# An antibody Fv against bacterial ribonuclease P protein

The target is the bacterial ribonuclease P protein component: MKRKFRLRKSTEFQRVRRYGSSFAHPLIVLLALPNEQEFSRFGIAAGRSLGNAVHRNRAKRLMRAALQPLFRHVAPGWDVLLIARKPLLGASFPQIQSALSELSTRAKILTNAR

The starting Fv, with each chain numbered sequentially: VH: QVQLQESGAELVRPGASVKLSCKASGYTSTGLYVNWVKQRPGQGLEWIGNIDTFDGSTNYNQKFKDKATLTVDKSSNTAYIQLSSPTSEDSAVYYCTRGDQPLDYWGQGTTLTVSA VL: DIQLTQSPALMSASPGEKVTMTCSASSSVPMMYWYQQKPRSSPKPWIYLTNRLESGVPARFSGSGSGTSYSLTISSMEAEDAATYYCQQNRDGLLTFGGGTKLELK

Predicted structure:
Amino acid sequence: MKRKFRLRKSTEFQRVRRYGSSFAHPLIVLLALPNEQEFSRFGIAAGRSLGNAVHRNRAKRLMRAALQPLFRHVAPGWDVLLIARKPLLGASFPQIQSALSELSTRAKILTNAR
Amino acid sequence: QVQLQESGAELVRPGASVKLSCKASGYTSTGLYVNWVKQRPGQGLEWIGNIDTFDGSTNYNQKFKDKATLTVDKSSNTAYIQLSSPTSEDSAVYYCTRGDQPLDYWGQGTTLTVSA
Amino acid sequence: DIQLTQSPALMSASPGEKVTMTCSASSSVPMMYWYQQKPRSSPKPWIYLTNRLESGVPARFSGSGSGTSYSLTISSMEAEDAATYYCQQNRDGLLTFGGGTKLELK
């Protein structure tokens, strides 16, 4: 994913946490905030409650992989933050993909064409 | 497709603790927040708080922090609100809601009357 | 906490008139939500994400605004539009409602 499509700074993550609408799933919390860009940006977080750095990095890698096929279907103009929840580490990859797809539909951030 | 069934009307004396319920049915494993909203007769809507039905975490309107306690029973898919030390100010209809935008599905409301 | 002030609290309109009501936030919010409530009924979701109509909402309704200033507009009043309308925001995961605008048929 190209650098311009990422939330990178802690202030950007915090802005989405504060102002975004929250959509909960047992595996992932999705936060969505309209931006003023002609493209969407994505951030991925895993809190210390998931465990050590190995666990957190694995959760982030799984979420990035699950986001890849969905990325082009997200409508422009959204800042999206994905937060791993502890049960994600025990879930299958198809379950993680399903959670992300479901959350994106519920957040109404997908293009209407498909 | 989500249906929210709230408990029946309650008449209580001041100070007698009361617990109202909200049972979800129909297809939805996806809307995990349950919100509670108060409406006094002839008055507007007040958000009390919400609860994540998966892990029980709560957010409260500061006004209701010492008045309301939100809980869930995942096995019965039922959310609860307990009101402590009710007064006449607590006489109202209490709605439960579920959904993402953010109050998509509303129960029918439970009327609570607090009288001497 | 974000306070939402709706204006006017009460208004009347004849059939065919354009209706506009406002919702003012004490601090900037990213989006606004609107609910319609008729007597003895639960509120109904009406407008979400500031300007998107819920399913079944007539096209004569529209929503607009940003920052601290939002509005709901009915392009041509119909009798069934008589109701109370509430705005609602959810910044920081803390929801607040406006005090409502009661719209009556003149």

All structures here are predictions, and the binding outcomes are computed from them rather than measured.

## The heavy loops and the light-chain rim

Trial 1 combines heavy p.Tyr33Arg and p.Asp100Asn with light p.Tyr48Arg and p.Asn90Ser. Heavy Tyr33 hydrogen-bonds to target Ser22, and heavy Asp100 forms a salt bridge with target Arg106. Light Tyr48 rests against target Lys108, while light Asn90 grazes target Ser21. Computed binding falls sharply below the parent, the best design so far, and no reliable pose emerges. Adding positive charge and removing an acid probably suits this basic surface poorly.

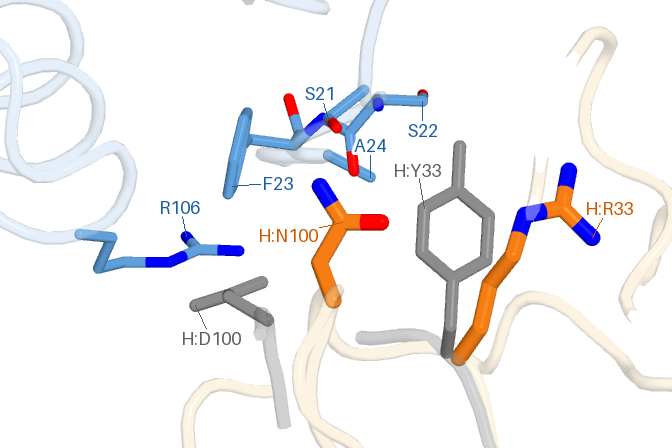
Heavy p.Asp100Asn and p.Tyr33Arg overlaid on the parent's pose near target Ser22 and Arg106, with old side chains gray, new ones orange and target residues blue. These views use one predicted model apiece and draw its polar contacts as dashes; the text counts only contacts that most of the models share.

Trial 2 makes heavy p.Gln101Thr and light p.Met31Ile, whose original residues brush target Phe23 and lie against target Pro34, respectively. The predicted effect is positive, and both enter the parent. Heavy Thr101 hydrogen-bonds to the backbone of target Ser22, and light Ile31 meets target Leu33. Shorter, branched side chains may fit these strands more snugly.

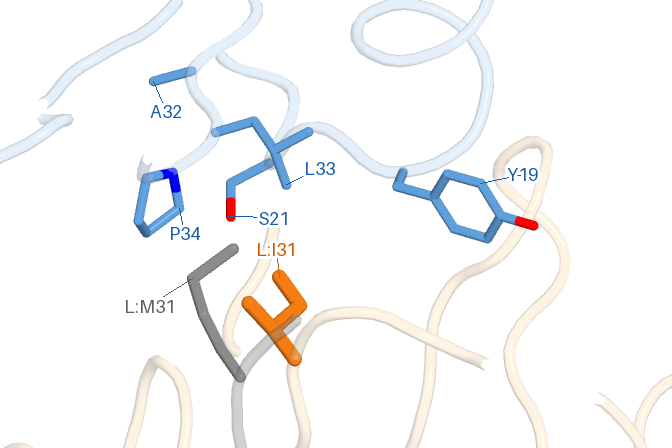
Light p.Met31Ile beside target Leu33 and Pro34.

Trial 3 introduces heavy p.Ser29Phe, p.Gly31Ile, p.Phe54Tyr and p.Asp100Thr. On the target, these positions respectively hydrogen-bond to Glu102, skim Ala24 and Arg106, cover Pro26 and Pro87, and pair with Arg106. Computed binding drops steeply, leaving the pose uncertain. Losing heavy Asp100 again is one possible cause.

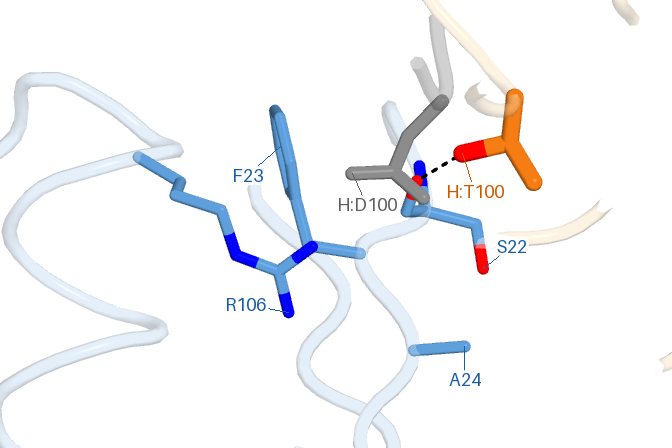
Heavy p.Asp100Thr near target Phe23 and Arg106.

Trial 4 brings heavy p.Tyr33Trp, p.Asp52Lys and p.Asp55Ser together with light p.Leu53Asn. Heavy Tyr33 contacts target Ser22 and Ala24, both aspartates form salt bridges with target Arg85, and light Leu53 has no stable partner. The predicted effect is strongly negative, with no dependable pose. Removing both acids and placing lysine near an arginine plausibly turns attraction into repulsion.

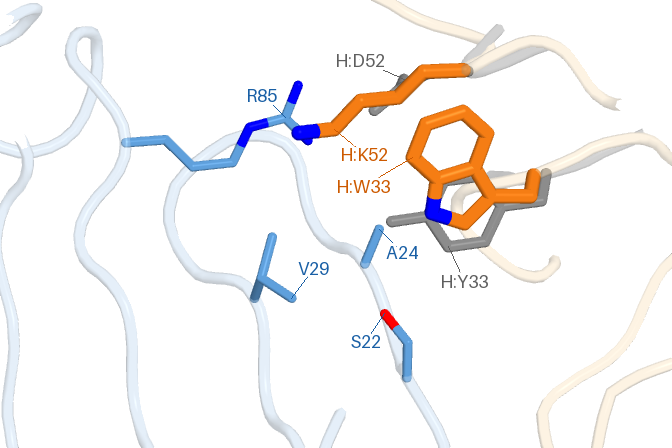
Heavy p.Tyr33Trp and p.Asp52Lys overlaid on the parent's pose near target Ser22, Ala24 and Arg85.

Trial 5 pairs heavy p.Tyr33Glu with p.Asp100Tyr, exchanging the ring beside target Ala24 and the acid beside target Arg106. Computed binding goes far down, and the Fv cannot be placed reliably. Net charge is unchanged, suggesting that where each group sits matters too.

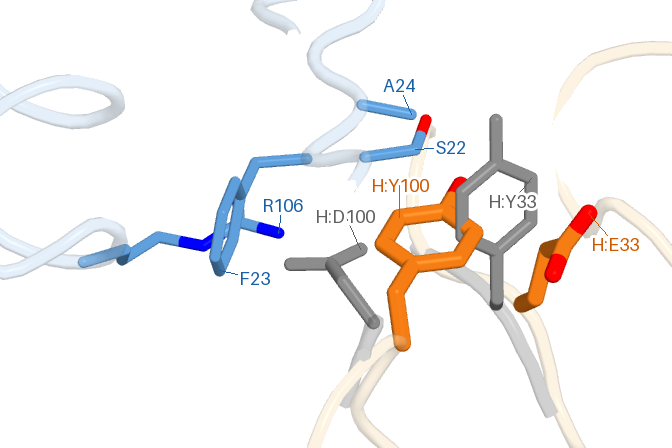
Heavy p.Asp100Tyr and p.Tyr33Glu near target Ser22, Ala24 and Arg106.

## Around target Ala24 and Pro26

Trial 6 makes heavy p.Gly31Ile and p.Leu32Pro, plus light p.Pro30His and p.Asn51Ser. Heavy Gly31 skims target Ala24 and Arg106, and heavy Leu32 covers target Ala24 through Pro26. Light Pro30 touches target Tyr19, while light Asn51 lacks a steady contact. Computed binding goes up, so all four carry forward. Heavy Pro32 keeps target Ala24 and His25, and heavy Thr30 gains target His25 and Glu102, although heavy Tyr33 loses target Ser22 and heavy Phe54 loses target Pro87. Proline may stiffen the loop helpfully, but its contribution is not isolated.

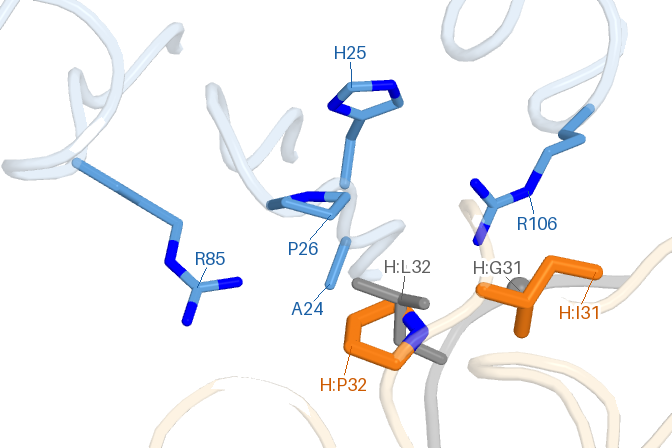
Heavy p.Leu32Pro and p.Gly31Ile near target Ala24, His25 and Pro26.

Trial 7 tests heavy p.Tyr27Phe and p.Tyr33Lys with light p.Tyr48Pro and p.Asp92Asn. Heavy Tyr27 has no regular partner, and heavy Tyr33 touches target Ala24. Light Tyr48 leans on target Lys108, and light Asp92 forms a salt bridge with target Arg18. The predicted effect is large and negative. Light Asn92 retains a backbone hydrogen bond but loses the bridge, and light Pro48 hardly reaches target Lys108. Both losses could contribute, as could the added lysine.

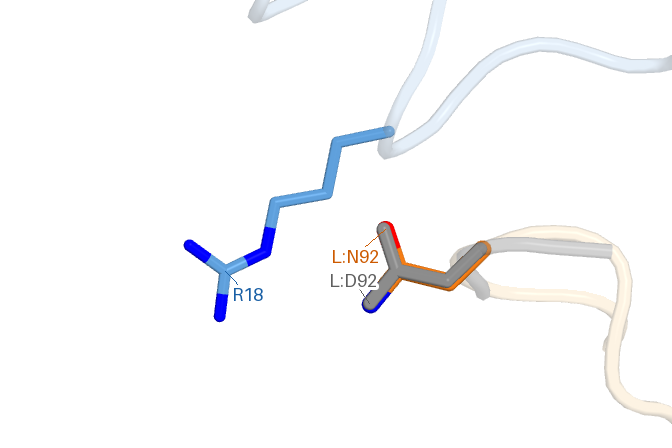
Light p.Asp92Asn beside target Arg18.

Trial 8 combines heavy p.Ser29Phe, p.Phe54Tyr and p.Gly99Phe with light p.Leu95Lys. Heavy Ser29 grazes target Pro26, heavy Phe54 rests on it, and the other two make no lasting contact. The predicted effect is positive, and this becomes the parent. Heavy Tyr54 spans target Pro26 and Pro87, heavy Phe99 lies against target Arg106, and heavy Asp100 gains a hydrogen bond to target Ser22. Rings suit the flat faces of proline and arginine, perhaps outweighing the contacts that heavy Thr30 loses. Three of trial 3's mutations are now in the parent, which points to heavy p.Asp100Thr as that trial's likely problem.

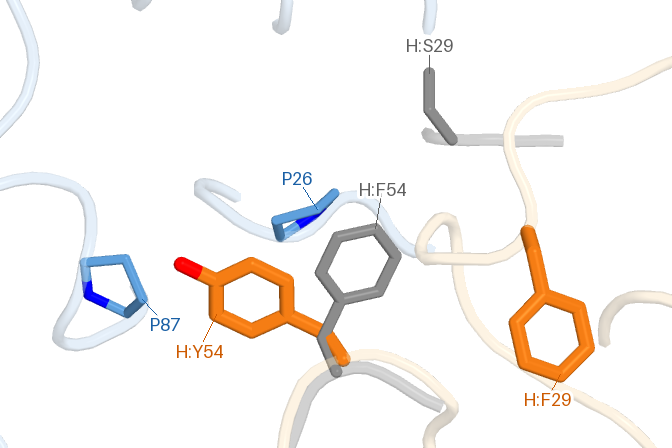
Heavy p.Phe54Tyr and p.Ser29Phe with target Pro26 and Pro87.

## The strand through target Ser21 and Ser22

Trial 9 pairs heavy p.Pro32Asn, at the contact with target Ala24 and His25, with light p.Tyr33Asn, at a hydrogen bond to target Ser21. Computed binding goes down substantially. Heavy Asn32 gains a backbone bond to target Ala24 and heavy Tyr33 regains target Ser22, but light Asn33 loses its partner, and heavy Asp100 and Thr101 lose their bonds to target Ser22. The new contacts apparently cannot replace that network.

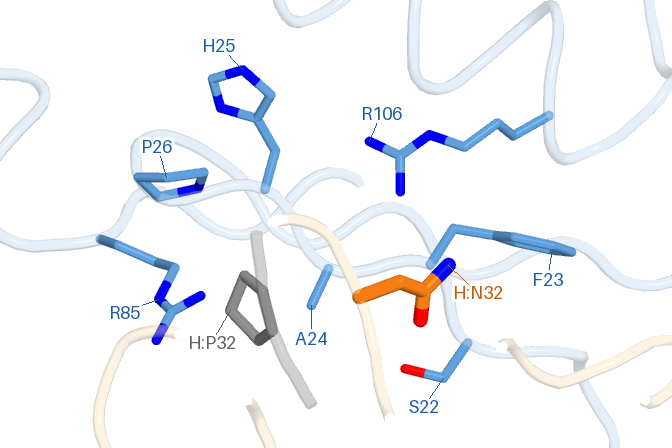
Heavy p.Pro32Asn near target Phe23, Ala24 and His25.

Trial 10 restores four starting residues through heavy p.Phe99Gly and p.Thr101Gln and light p.His30Pro and p.Ile31Met. The outgoing residues touch, respectively, target Arg106, Ser21 and Ser22, Tyr19, and Gly20 and Leu33. The predicted effect is strongly negative. Heavy Gly99 loses target Arg106, heavy Gln101 loses target Ser21, and light Met31 trades target Gly20 for Pro34. These earlier gains in packing seem to matter collectively.

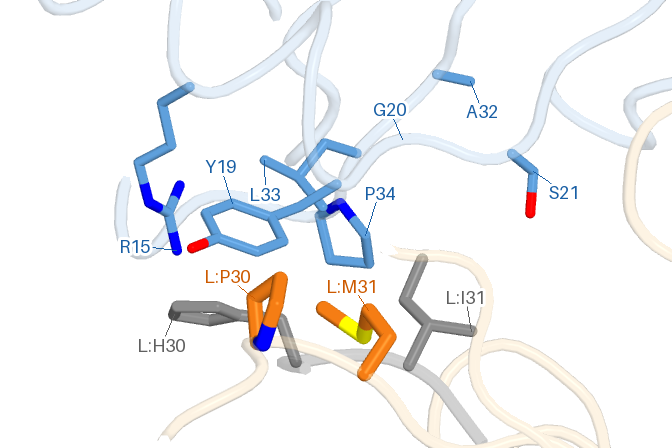
Light p.Ile31Met and p.His30Pro near target Tyr19, Leu33 and Pro34.

Trial 11 makes heavy p.Tyr54Phe and p.Thr101Leu with light p.Ile31Asn and p.Glu54Gly. Heavy Tyr54 covers target Pro26 and Pro87, and heavy Thr101 bonds to target Ser22. Light Ile31 meets target Gly20 and Leu33, while light Glu54 brushes target Lys108. Computed binding plunges, and no trustworthy pose remains. Losing threonine's hydroxyl and putting a polar group against leucine may both hurt.

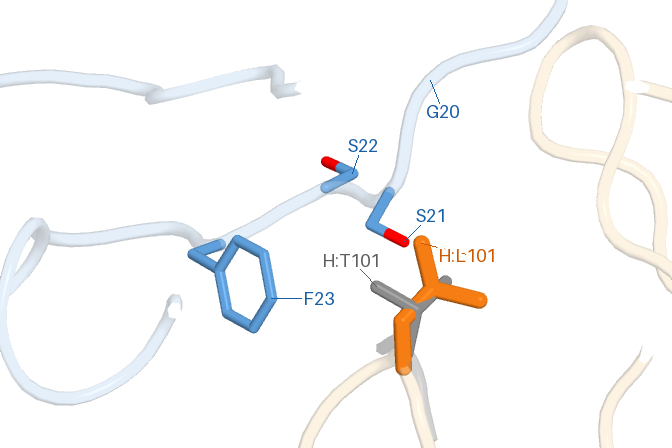
Heavy p.Thr101Leu overlaid on the parent's pose near target Ser21 and Ser22.

## The flanks at target Pro87 and Trp78

Trial 12 combines heavy p.Tyr54Arg, at target Pro26 and Pro87, with light p.Val29Ser, p.Tyr33Trp and p.Arg52Ser. Those light positions respectively graze target Tyr19, bond to target Ser21 and rest against target Trp78. The predicted effect is heavily negative, with the pose unresolved. The new arginine may repel target Arg85, and tryptophan lacks tyrosine's hydroxyl.

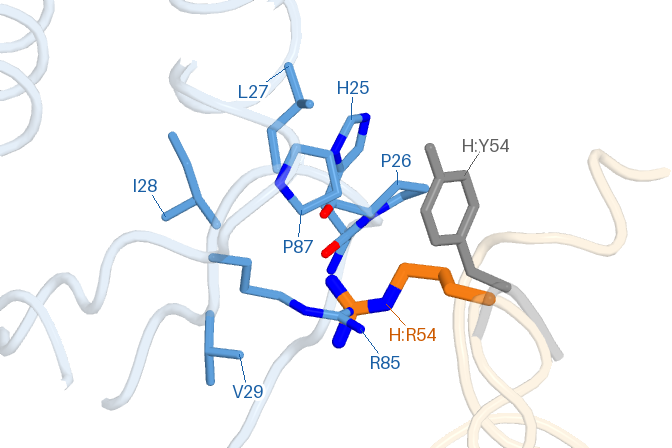
Heavy p.Tyr54Arg overlaid on the parent's pose near target Pro26, Arg85 and Pro87.

Trial 13 pairs heavy p.Thr101Leu, at target Ser21 and Ser22, with light p.Arg52Leu, at target Trp78. Computed binding goes down markedly. Heavy Leu101 still touches target Ser21 but loses the hydrogen bond, and light Leu52 loses target Trp78. Leucine offers neither a hydroxyl nor a cation for an aromatic ring, so either loss could be responsible.

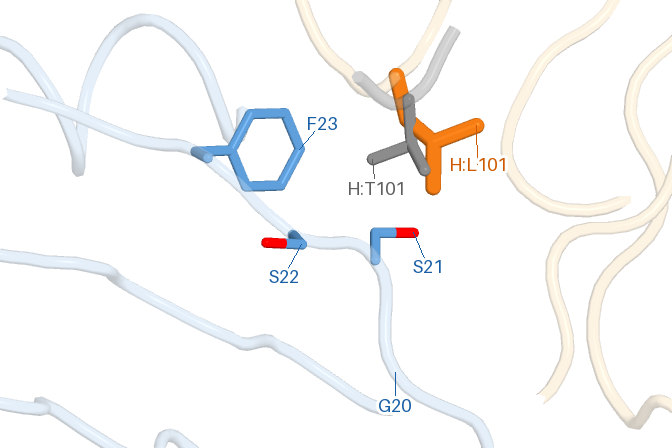
Heavy p.Thr101Leu beside target Ser21 and Ser22.

## Around target Arg106

Trial 14 makes heavy p.Phe99Ile and light p.Tyr33Asp, replacing the ring against target Arg106 and the hydrogen bond to target Ser21. The predicted effect is negative, though milder than in trial 13. Heavy Ile99 only grazes the arginine, and light Asp33 finds no steady partner. Both replacements probably lack the necessary reach.

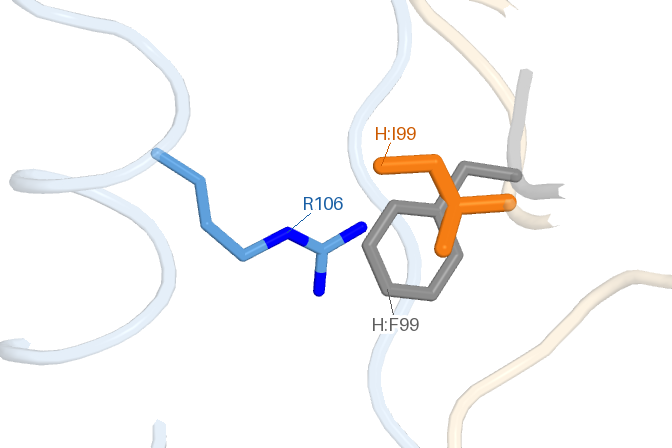
Heavy p.Phe99Ile beside target Arg106.

Trial 15 introduces heavy p.Ile31Met and p.Phe99Met with light p.Arg91Lys and p.Asp92Glu. Heavy Ile31 skims target Ala24, Pro26, Glu102 and Arg106, and heavy Phe99 covers that arginine. Light Arg91 touches target Arg18 and Tyr19, and light Asp92 pairs with target Arg18. Computed binding falls a long way. Most contacts survive, including the salt bridge, though heavy Thr101 loses target Ser21 and light Ile31 loses target Gly20. The contacts do not explain so large a drop.

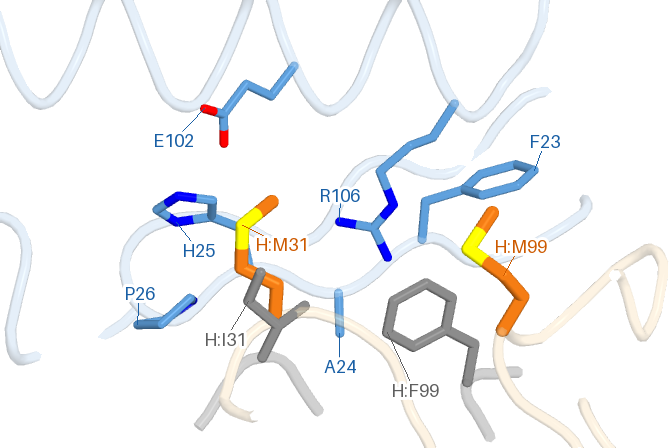
Heavy p.Ile31Met and p.Phe99Met near target His25, Glu102 and Arg106.

## The whole interface

The best design, from trial 8, carries the mutations of trials 2, 6 and 8, with a confidently modelled interface and far better predicted binding than the start: VH: QVQLQESGAELVRPGASVKLSCKASGYTFTIPYVNWVKQRPGQGLEWIGNIDTYDGSTNYNQKFKDKATLTVDKSSNTAYIQLSSPTSEDSAVYYCTRFDTPLDYWGQGTTLTVSA VL: DIQLTQSPALMSASPGEKVTMTCSASSSVHIMYWYQQKPRSSPKPWIYLTSRLESGVPARFSGSGSGTSYSLTISSMEAEDAATYYCQQNRDGLKTFGGGTKLELK

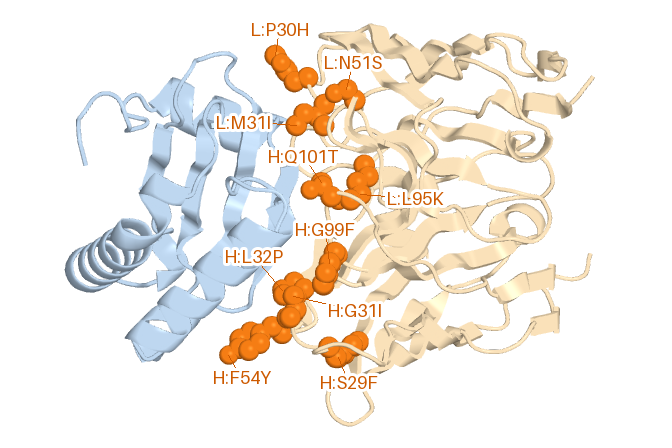
The final complex, with the target pale blue, the binder pale orange and mutated side chains as orange spheres.

Every trial changes several residues, so preferences at single positions remain inferences. Along target Ser21 to Ala24, the predictions favor hydrogen bonds from light Tyr33 and heavy Asp100 and Thr101, with packing from heavy Pro32 and Tyr33. They favor acids at heavy 52 and 55 for target Arg85, and at light 92 for target Arg18.

Around this center, they favor rings at heavy 54 for target Pro26 and Pro87, heavy 99 for target Arg106, and light 48 for target Lys108. Light Ile31 supplies a branched hydrophobe for target Leu33, and light Leu49 and Arg52 cover target Trp78.

The changes to avoid, on these predictions, are removing the paired acids, adding positive charge near the target's arginines and lysine, and replacing either Tyr33 or heavy Thr101.